Scientist: The surface our nanobody covers is a patch of strands and neighbouring loops on a bacterial CopZ zinc binding domain-containing protein.

The target sequence is: MEKEQVFKTCPMCGKDWRCRESFLDDPELNFNGYQPDFSAIEHGIFYFTHEISVCGSTMALKAETFLPLFQGRKYRENKQLSEECTKKCLNQQDLDRCPAHCMFAFVREVSQIIKDRSHRVN

The starting nanobody is: EVQLVESGGRLVRTGGSLRLSCAASGLDFSESRFSWFRQAPGKEREVVADIQTDGGRTWHADFVKGRFTISRDNAKNTVYLQMNSLKPEDTAVYYCARFLFLDDDIEIHWGQGTQVTVSS

The two are predicted to dock like this:
């Protein structure tokens, strides 16, 4: 058994994913949440559930691991206290795009990329 | 070995209040980030509130805003969730969670959960 190159291990059932790409392409996973860290964007959390009958474990992954998937425009200003803020970041299950010119908006573009890969296999 | 033990869940009437407790051991409490999650029947777990290490900054989901308050007591190694103005849709098993941020990973340590039931 190769012990190297384990990207994530399911804490309930022990399944291993060797790399980010195989993780993102696995139809057993449901991408179901984003929780930002308003003090450090790289410490945000993406939630995935291993949706098979014998597991159902919810796993946390650093959003930082996935941020490079988006190469488009990123804003620099935090808008969470402004009238422009859509408050989507206060709802963990809301993965939709944010129209605000907010530094956190591009993370929701990353979320769409992840959903597109997951949706393709459903 | 990390242990999280929730308590305080019970049956209450709509409009009632509860305080949940999460006693933590086997960890560096003051350096730990905690959340409360809930899972209603037929739904996925969702984060309700979060409390950071740095001065206890908090985050609350919009659906509990103004009604629930997370807090921590570092001297007692305990995290709390004060739940006010309870509604039937708040019925769920509530879980305490501790996040351990590693270089390559996040580990979640879960408690066993405590049942909250809100009757109409």
């Amino acid at each position: 058994m190769e012990k190297e190159q384990v990207f994530k291990t399911c804490p309930m059932c022990g399944k291993d994913w060797r790399c980010r790409e195989s993780f993102l392409d696995d139809p057993e996973l449901n991408f179901n949440g984003y929780q930002p860290d308003f003090s450090a964007i790289e410490h945000g959390i993406f939630y995935f559930t291993h949706e098979i009958s014998v597991c159902g474990s919810t796993m946390a992954l650093k959003a930082e691991t996935f941020l490079p998937l988006f190469q488009g425009r990123k804003y620099r200003e935090n808008k969470q206290l402004s009238e422009e803020c859509t408050k989507k970041c206060l709802n963990q299950q809301d993965l939709d795009r944010c129209p605000a010119h907010c530094m956190f908006a591009f993370v929701r573009e990353v979320s769409q990329i992840i959903k597109d890969r997951s949706h393709r296999v459903n | 070995e990390v242990q999280l033990v929730e308590s305080g869940g019970r049956l209450v009437r709509t409009g009632g209040s509860l305080r949940l407790s999460c006693a933590a051991s086997g960890l560096d409490f003051s350096e730990s980030r905690f959340s409360w999650f809930r899972q209603a029947p037929g739904k996925e777990r969702e984060v309700v509130a979060d409390i950071q290490t740095d001065g206890g900054r908090t985050w609350h989901a919009d659906f509990v805003k103004g009604r629930f308050t997370i807090s921590r007591d570092n001297a007692k190694n305990t995290v709390y969730l004060q739940m006010n103005s309870l509604k039937p849709e708040d019925t769920a098993v509530y879980y305490c969670a501790r996040f351990l941020f590693l270089d390559d990973d996040i580990e979640i340590h879960w408690g066993q959960g405590t049942q909250v039931t809100v009757s109409s």

How do they meet?

Colleague: The binder's CDR3 lies across target strand residues I45, Y47 and A60 to K62, and reaches K8. Its CDR2 and framework cover target Q35, F38, S39 and L90, among others. Numbering runs sequentially along each chain, without an antibody scheme. Every structure and outcome here comes from computational prediction, with no assay behind it.

Scientist: What does the substitution R33→H, in CDR1, do?

Colleague: Predicted binding is greatly reduced against the starting design, our running best. Binder R33 only grazes target Q35, D37, H43 and I45, and the candidate has no reliable pose. Histidine is shorter and mostly neutral, so it may lose a longer-range attraction to D37.

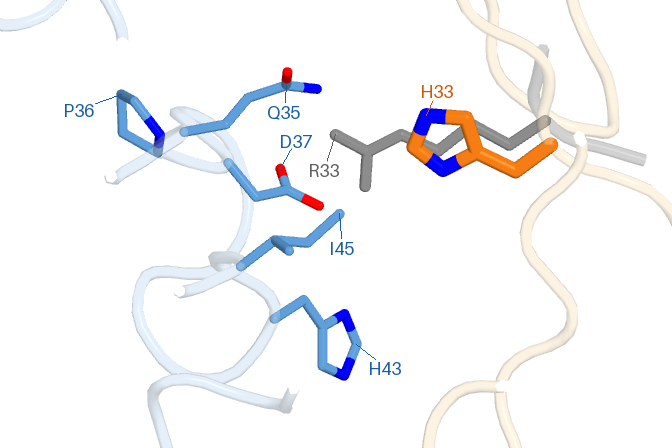
R33→H near target Q35, D37, H43 and I45, with the old side chain gray, the new one orange and target residues blue. Here and below, any dashes link polar atoms that lie close in one sampled model; the description keeps to bonds found in a majority of the models.

Scientist: And I106→L, in CDR3?

Colleague: It is predicted to destabilize the complex. Binder I106 rests against target A60, L61 and K62, and its backbone hydrogen-bonds to K8. Leucine's placement is uncertain, but it has the same size with different branching, which suggests that shape matters here.

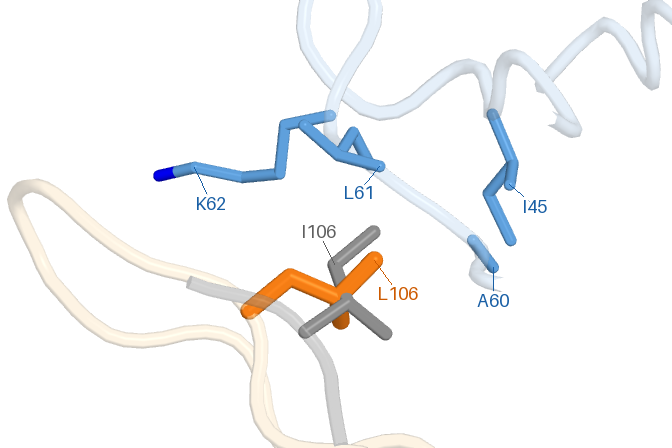
I106→L beside target I45, A60, L61 and K62.

Scientist: How does R33→N fare?

Colleague: Predicted binding falls sharply. No dependable structure shows what replaces arginine's light contacts around target D37. Asparagine can hydrogen-bond, but like histidine it lacks arginine's reach and steady positive charge, either of which may matter.

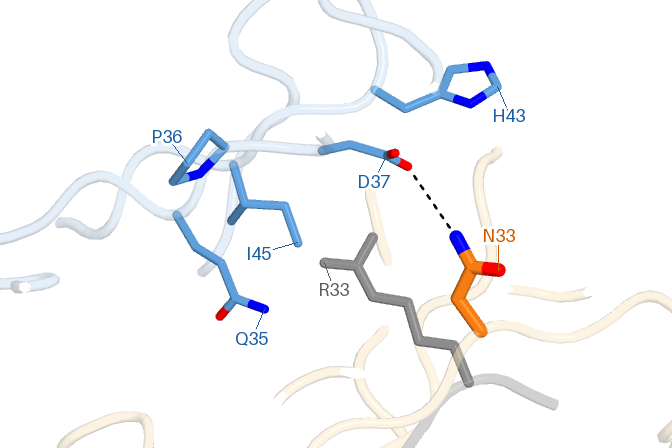
R33→N with target Q35, D37, H43 and I45.

Scientist: What about F101→I, in CDR3?

Colleague: Predicted binding is reduced. Binder F101 leans on target I45, while the new contacts are unresolved. Isoleucine is also hydrophobic, so the loss may reflect the ring's greater reach and flat face.

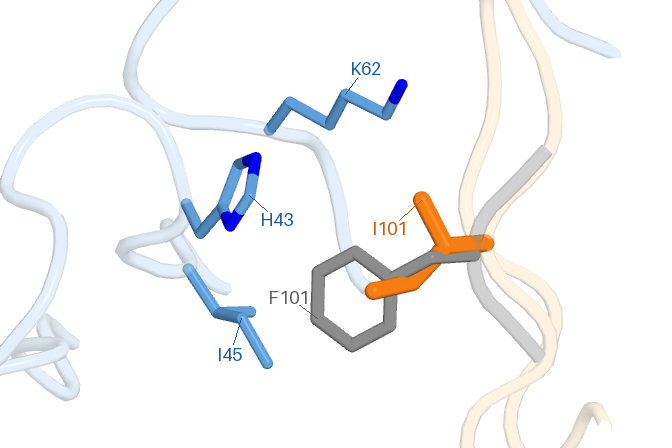
F101→I near target H43, I45 and K62.

Scientist: What happens with I106→F?

Colleague: The complex is predicted to be much less stable. The candidate's pose is unreliable, but a rigid ring may be too bulky where isoleucine fits against target A60 to K62.

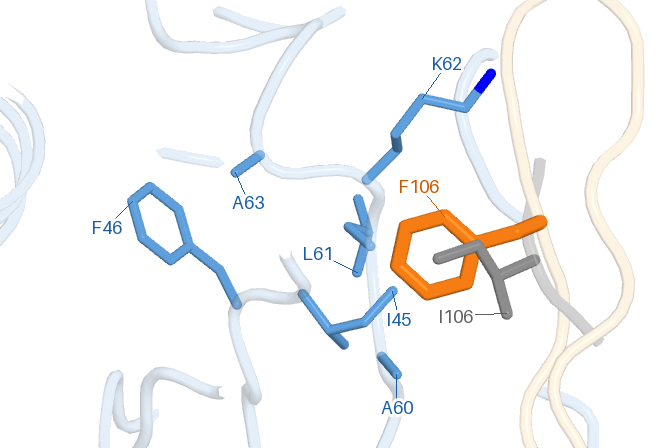
I106→F among target I45, A60, L61 and K62.

Scientist: And I106→W?

Colleague: This is also predicted to destabilize the complex severely. Tryptophan cannot be placed with confidence. Its still larger ring system would plausibly crowd the target strand that isoleucine lies against.

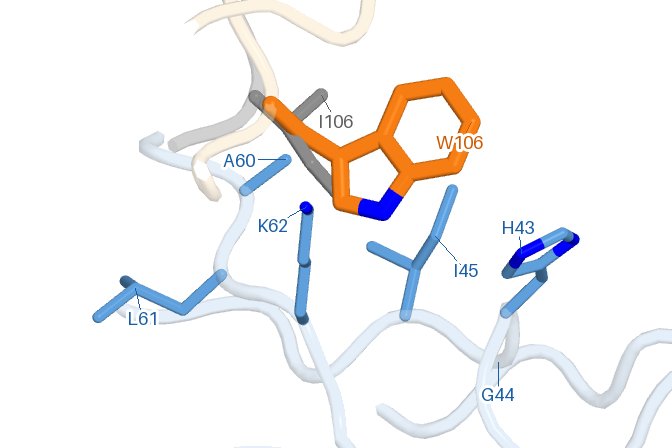
I106→W laid onto the earlier design's pose, near target I45, A60, L61 and K62.

Scientist: What does I106→H give?

Colleague: A large reduction in predicted binding, again without trustworthy contacts. Histidine brings both a ring and polarity, probably a poor match for the nonpolar surface around target A60.

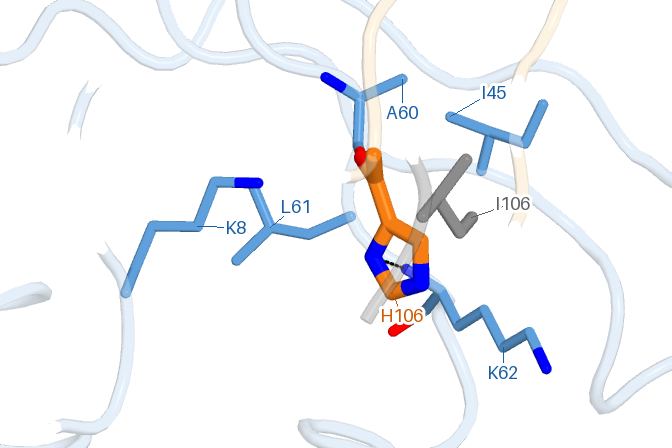
I106→H with target K8, I45, A60, L61 and K62.

Scientist: How about L102→T, also in CDR3?

Colleague: Predicted binding is reduced, so the starting design remains the running best. Binder L102 hydrogen-bonds to target K62 through its backbone, which threonine could do too. With the new pose uncertain, the contacts don't explain the loss.

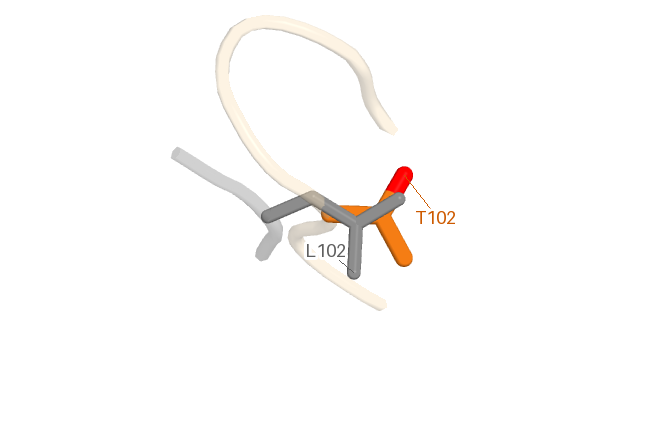
L102→T, with no target residue close enough to be drawn.

Scientist: And next door, D103→G?

Colleague: It is predicted to stabilize the complex, and becomes the running best. Glycine keeps aspartate's backbone hydrogen bond to target K62. Elsewhere, binder Q52 gains a hydrogen bond to target D37, binder R57 settles against target S39, and binder F101 shifts from target I45 to K62. Binder E44 loses its hydrogen bond to target N30 and its packing against N32. Glycine allows backbone angles that other residues resist, so it may let the loop seat more comfortably.

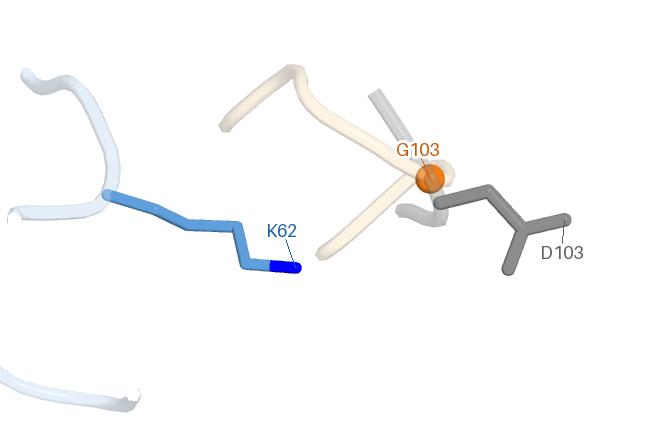
D103→G beside target K62.

Scientist: With G103 carried forward, what does D104→L do?

Colleague: Predicted binding is improved, and this substitution joins the running best. Binder D104 only brushes target K62 and T65, whereas leucine packs against E64 and T65 and makes a backbone-to-backbone hydrogen bond with K62. Binder D105 now touches target L61, and binder W110 touches target T58, although the G103 bond to target K62 and the R57 packing against target S39 go. The gain may come from added packing, from removing a negative charge near target E64, or both.

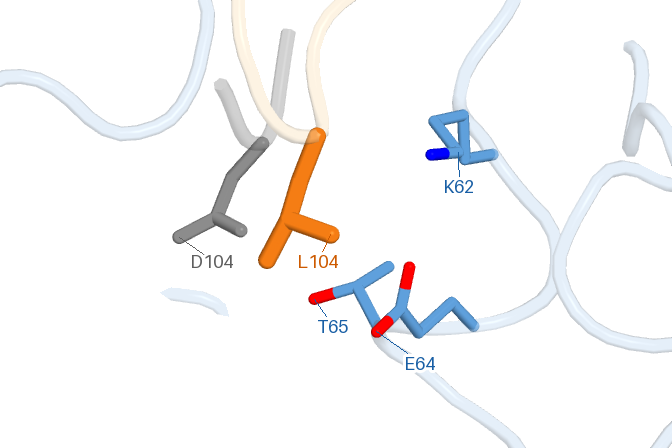
D104→L with target K62, E64 and T65.

Scientist: What about R57→N, in CDR2?

Colleague: Predicted binding is essentially unchanged, so the running best keeps arginine. Binder R57 hydrogen-bonds to target S39, while asparagine bonds to both D37 and S39. Binder R33 also gains a bond to the backbone of target H43. Extra hydrogen bonds need not help, perhaps because they replace bonds to water.

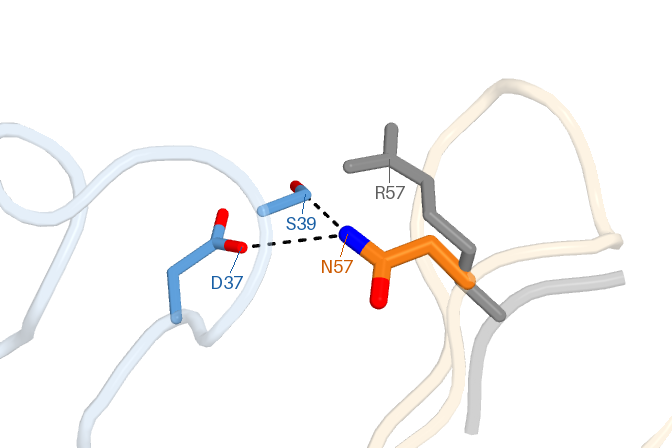
R57→N near target D37 and S39.

Scientist: How does F99→L, in CDR3, compare?

Colleague: It is predicted to stabilize the complex, and is carried forward with G103 and L104. Binder F99 presses on target I45 and Y47, which leucine hardly reaches. Meanwhile binder F101 regains target I45, binder E44 regains its bond to target N30, and binder D105 leaves target L61. A smaller side chain may give the surrounding interface room to settle.

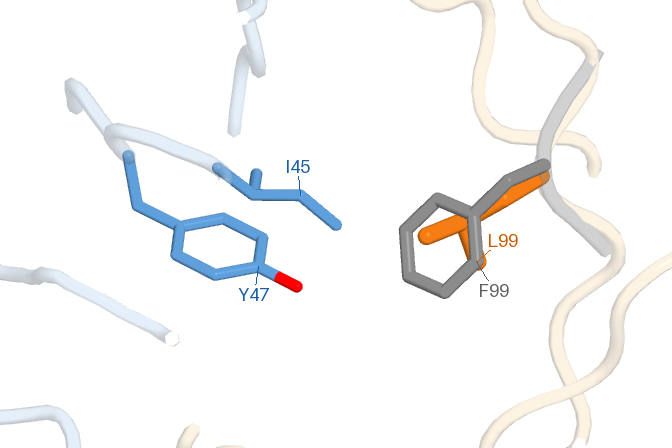
F99→L beside target I45 and Y47.

Scientist: And L104→V?

Colleague: There is no appreciable change in predicted binding, and leucine stays. Valine retains the backbone bond to target K62 and the packing against T65, but gives up E64. Binder E44 adds a hydrogen bond to target T49. Packing against target E64 therefore looks dispensable.

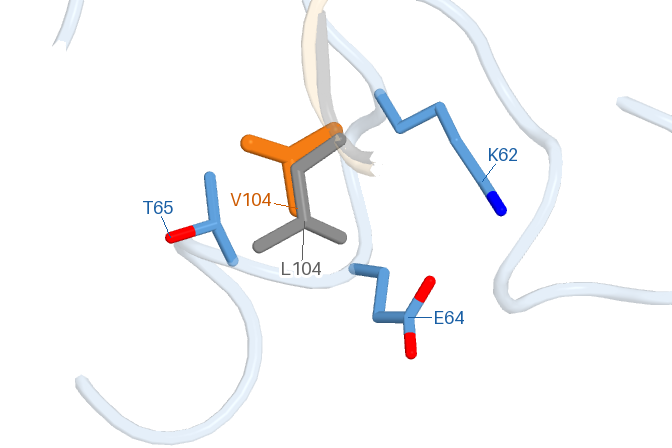
L104→V with target K62, E64 and T65.

Scientist: What does D105→E do in that loop?

Colleague: Predicted binding is greatly reduced. Binder D105 lies against target K8 and forms a salt bridge with it. Glutamate's contacts are uncertain, but it keeps the charge and adds just one methylene, so the geometry here appears tightly constrained.

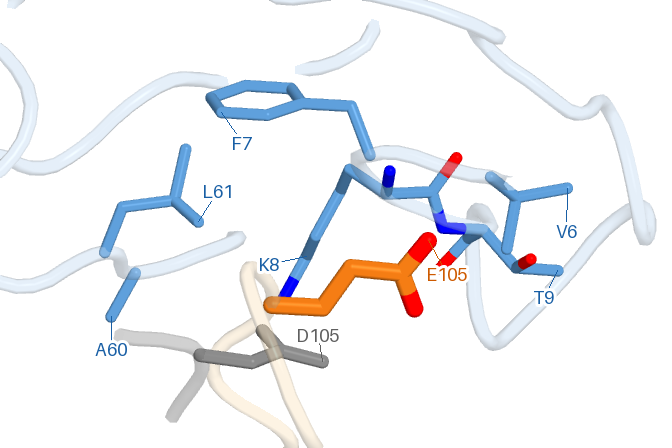
D105→E laid onto the earlier design's pose, near target K8, A60 and L61.

Scientist: And I108→Y, further along CDR3?

Colleague: That is predicted to destabilize the complex strongly. Binder I108 sits against target A60, whose small side chain permits a close approach. The candidate has no credible pose, but tyrosine's long, hydroxyl-tipped ring may not fit there.

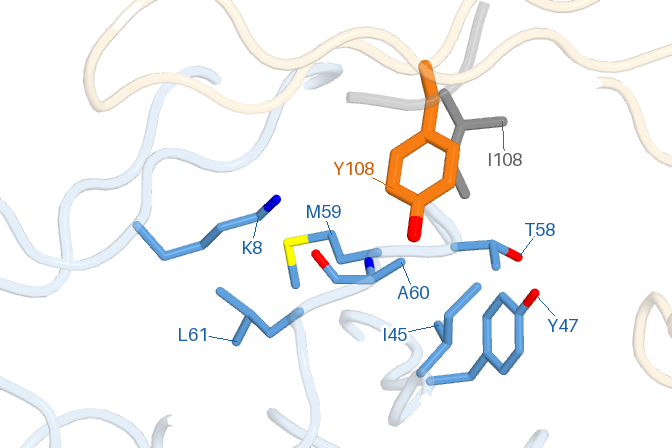
I108→Y laid onto the earlier design's pose, near target Y47, T58 and A60.

Scientist: How does I106→M fare?

Colleague: Predicted binding drops steeply. In the running best, binder I106 nestles against target I45, A60, L61 and K62, while its backbone hydrogen-bonds to K8 and to the backbone of A60. Methionine's position is unclear. Though hydrophobic, it is flexible and lacks the branch near the backbone that may hold this segment extended.

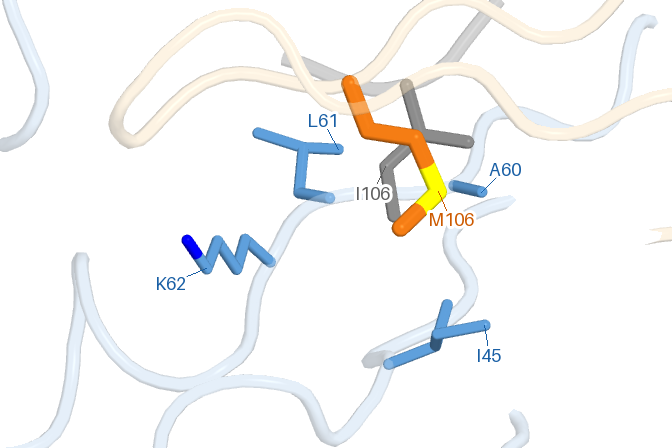
I106→M beside target I45, A60, L61 and K62.

Scientist: What about I106→E?

Colleague: The predicted complex is far less stable, and the running best stands. The new contacts cannot be established, but glutamate would put a charge where isoleucine covers target I45 and A60, probably at a high cost in lost hydration.

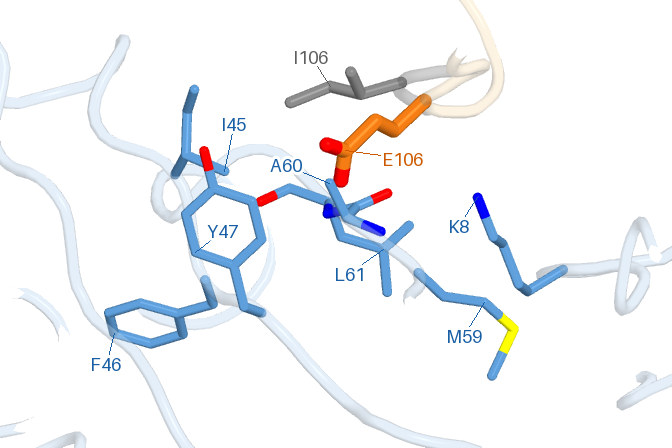
I106→E laid onto the earlier design's pose, near target K8, I45, A60 and L61.

Scientist: Which design is best overall?

Colleague: D103→G + D104→L + F99→L. Its predicted binding is greatly improved over the start, with moderate confidence in the modelled interface.

Its sequence is: EVQLVESGGRLVRTGGSLRLSCAASGLDFSESRFSWFRQAPGKEREVVADIQTDGGRTWHADFVKGRFTISRDNAKNTVYLQMNSLKPEDTAVYYCARLLFLGLDIEIHWGQGTQVTVSS

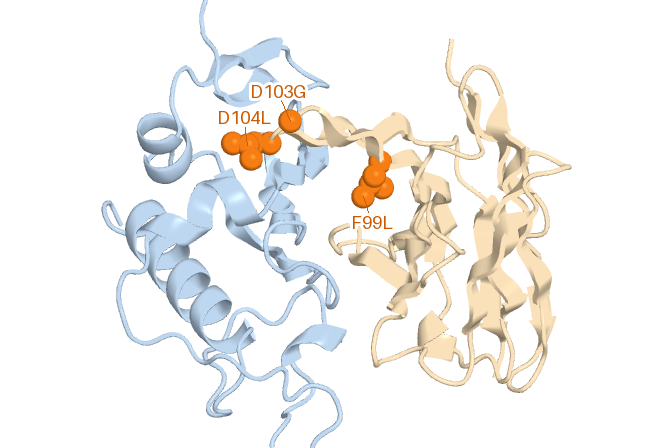
The whole final complex, with the target pale blue, the binder pale orange and the side chains that differ from the start as orange spheres.

Scientist: So what does this target want from a binder?

Colleague: The predictions favor a CDR3 that pairs its backbone with target A60 and K62 and covers that strand with compact hydrophobic side chains. On the binder, that means isoleucine at 106 and 108, leucine or valine at 104, and aspartate at 105 for target K8. They also favor glycine at 103 and leucine at 99, while keeping R33, F101 and L102. Position 57 accepts arginine or asparagine opposite target D37 and S39. Binder F37, E44, V47, W59, D62 and W110 supply further contacts, though no candidate tests them.

The predictions argue against rings at 106 or 108, a shorter, neutral side chain at 33, and aspartate at 104. Even conservative substitutions such as I106→L and D105→E reduce predicted binding, so along this strand shape appears to matter as well as hydrophobicity and charge.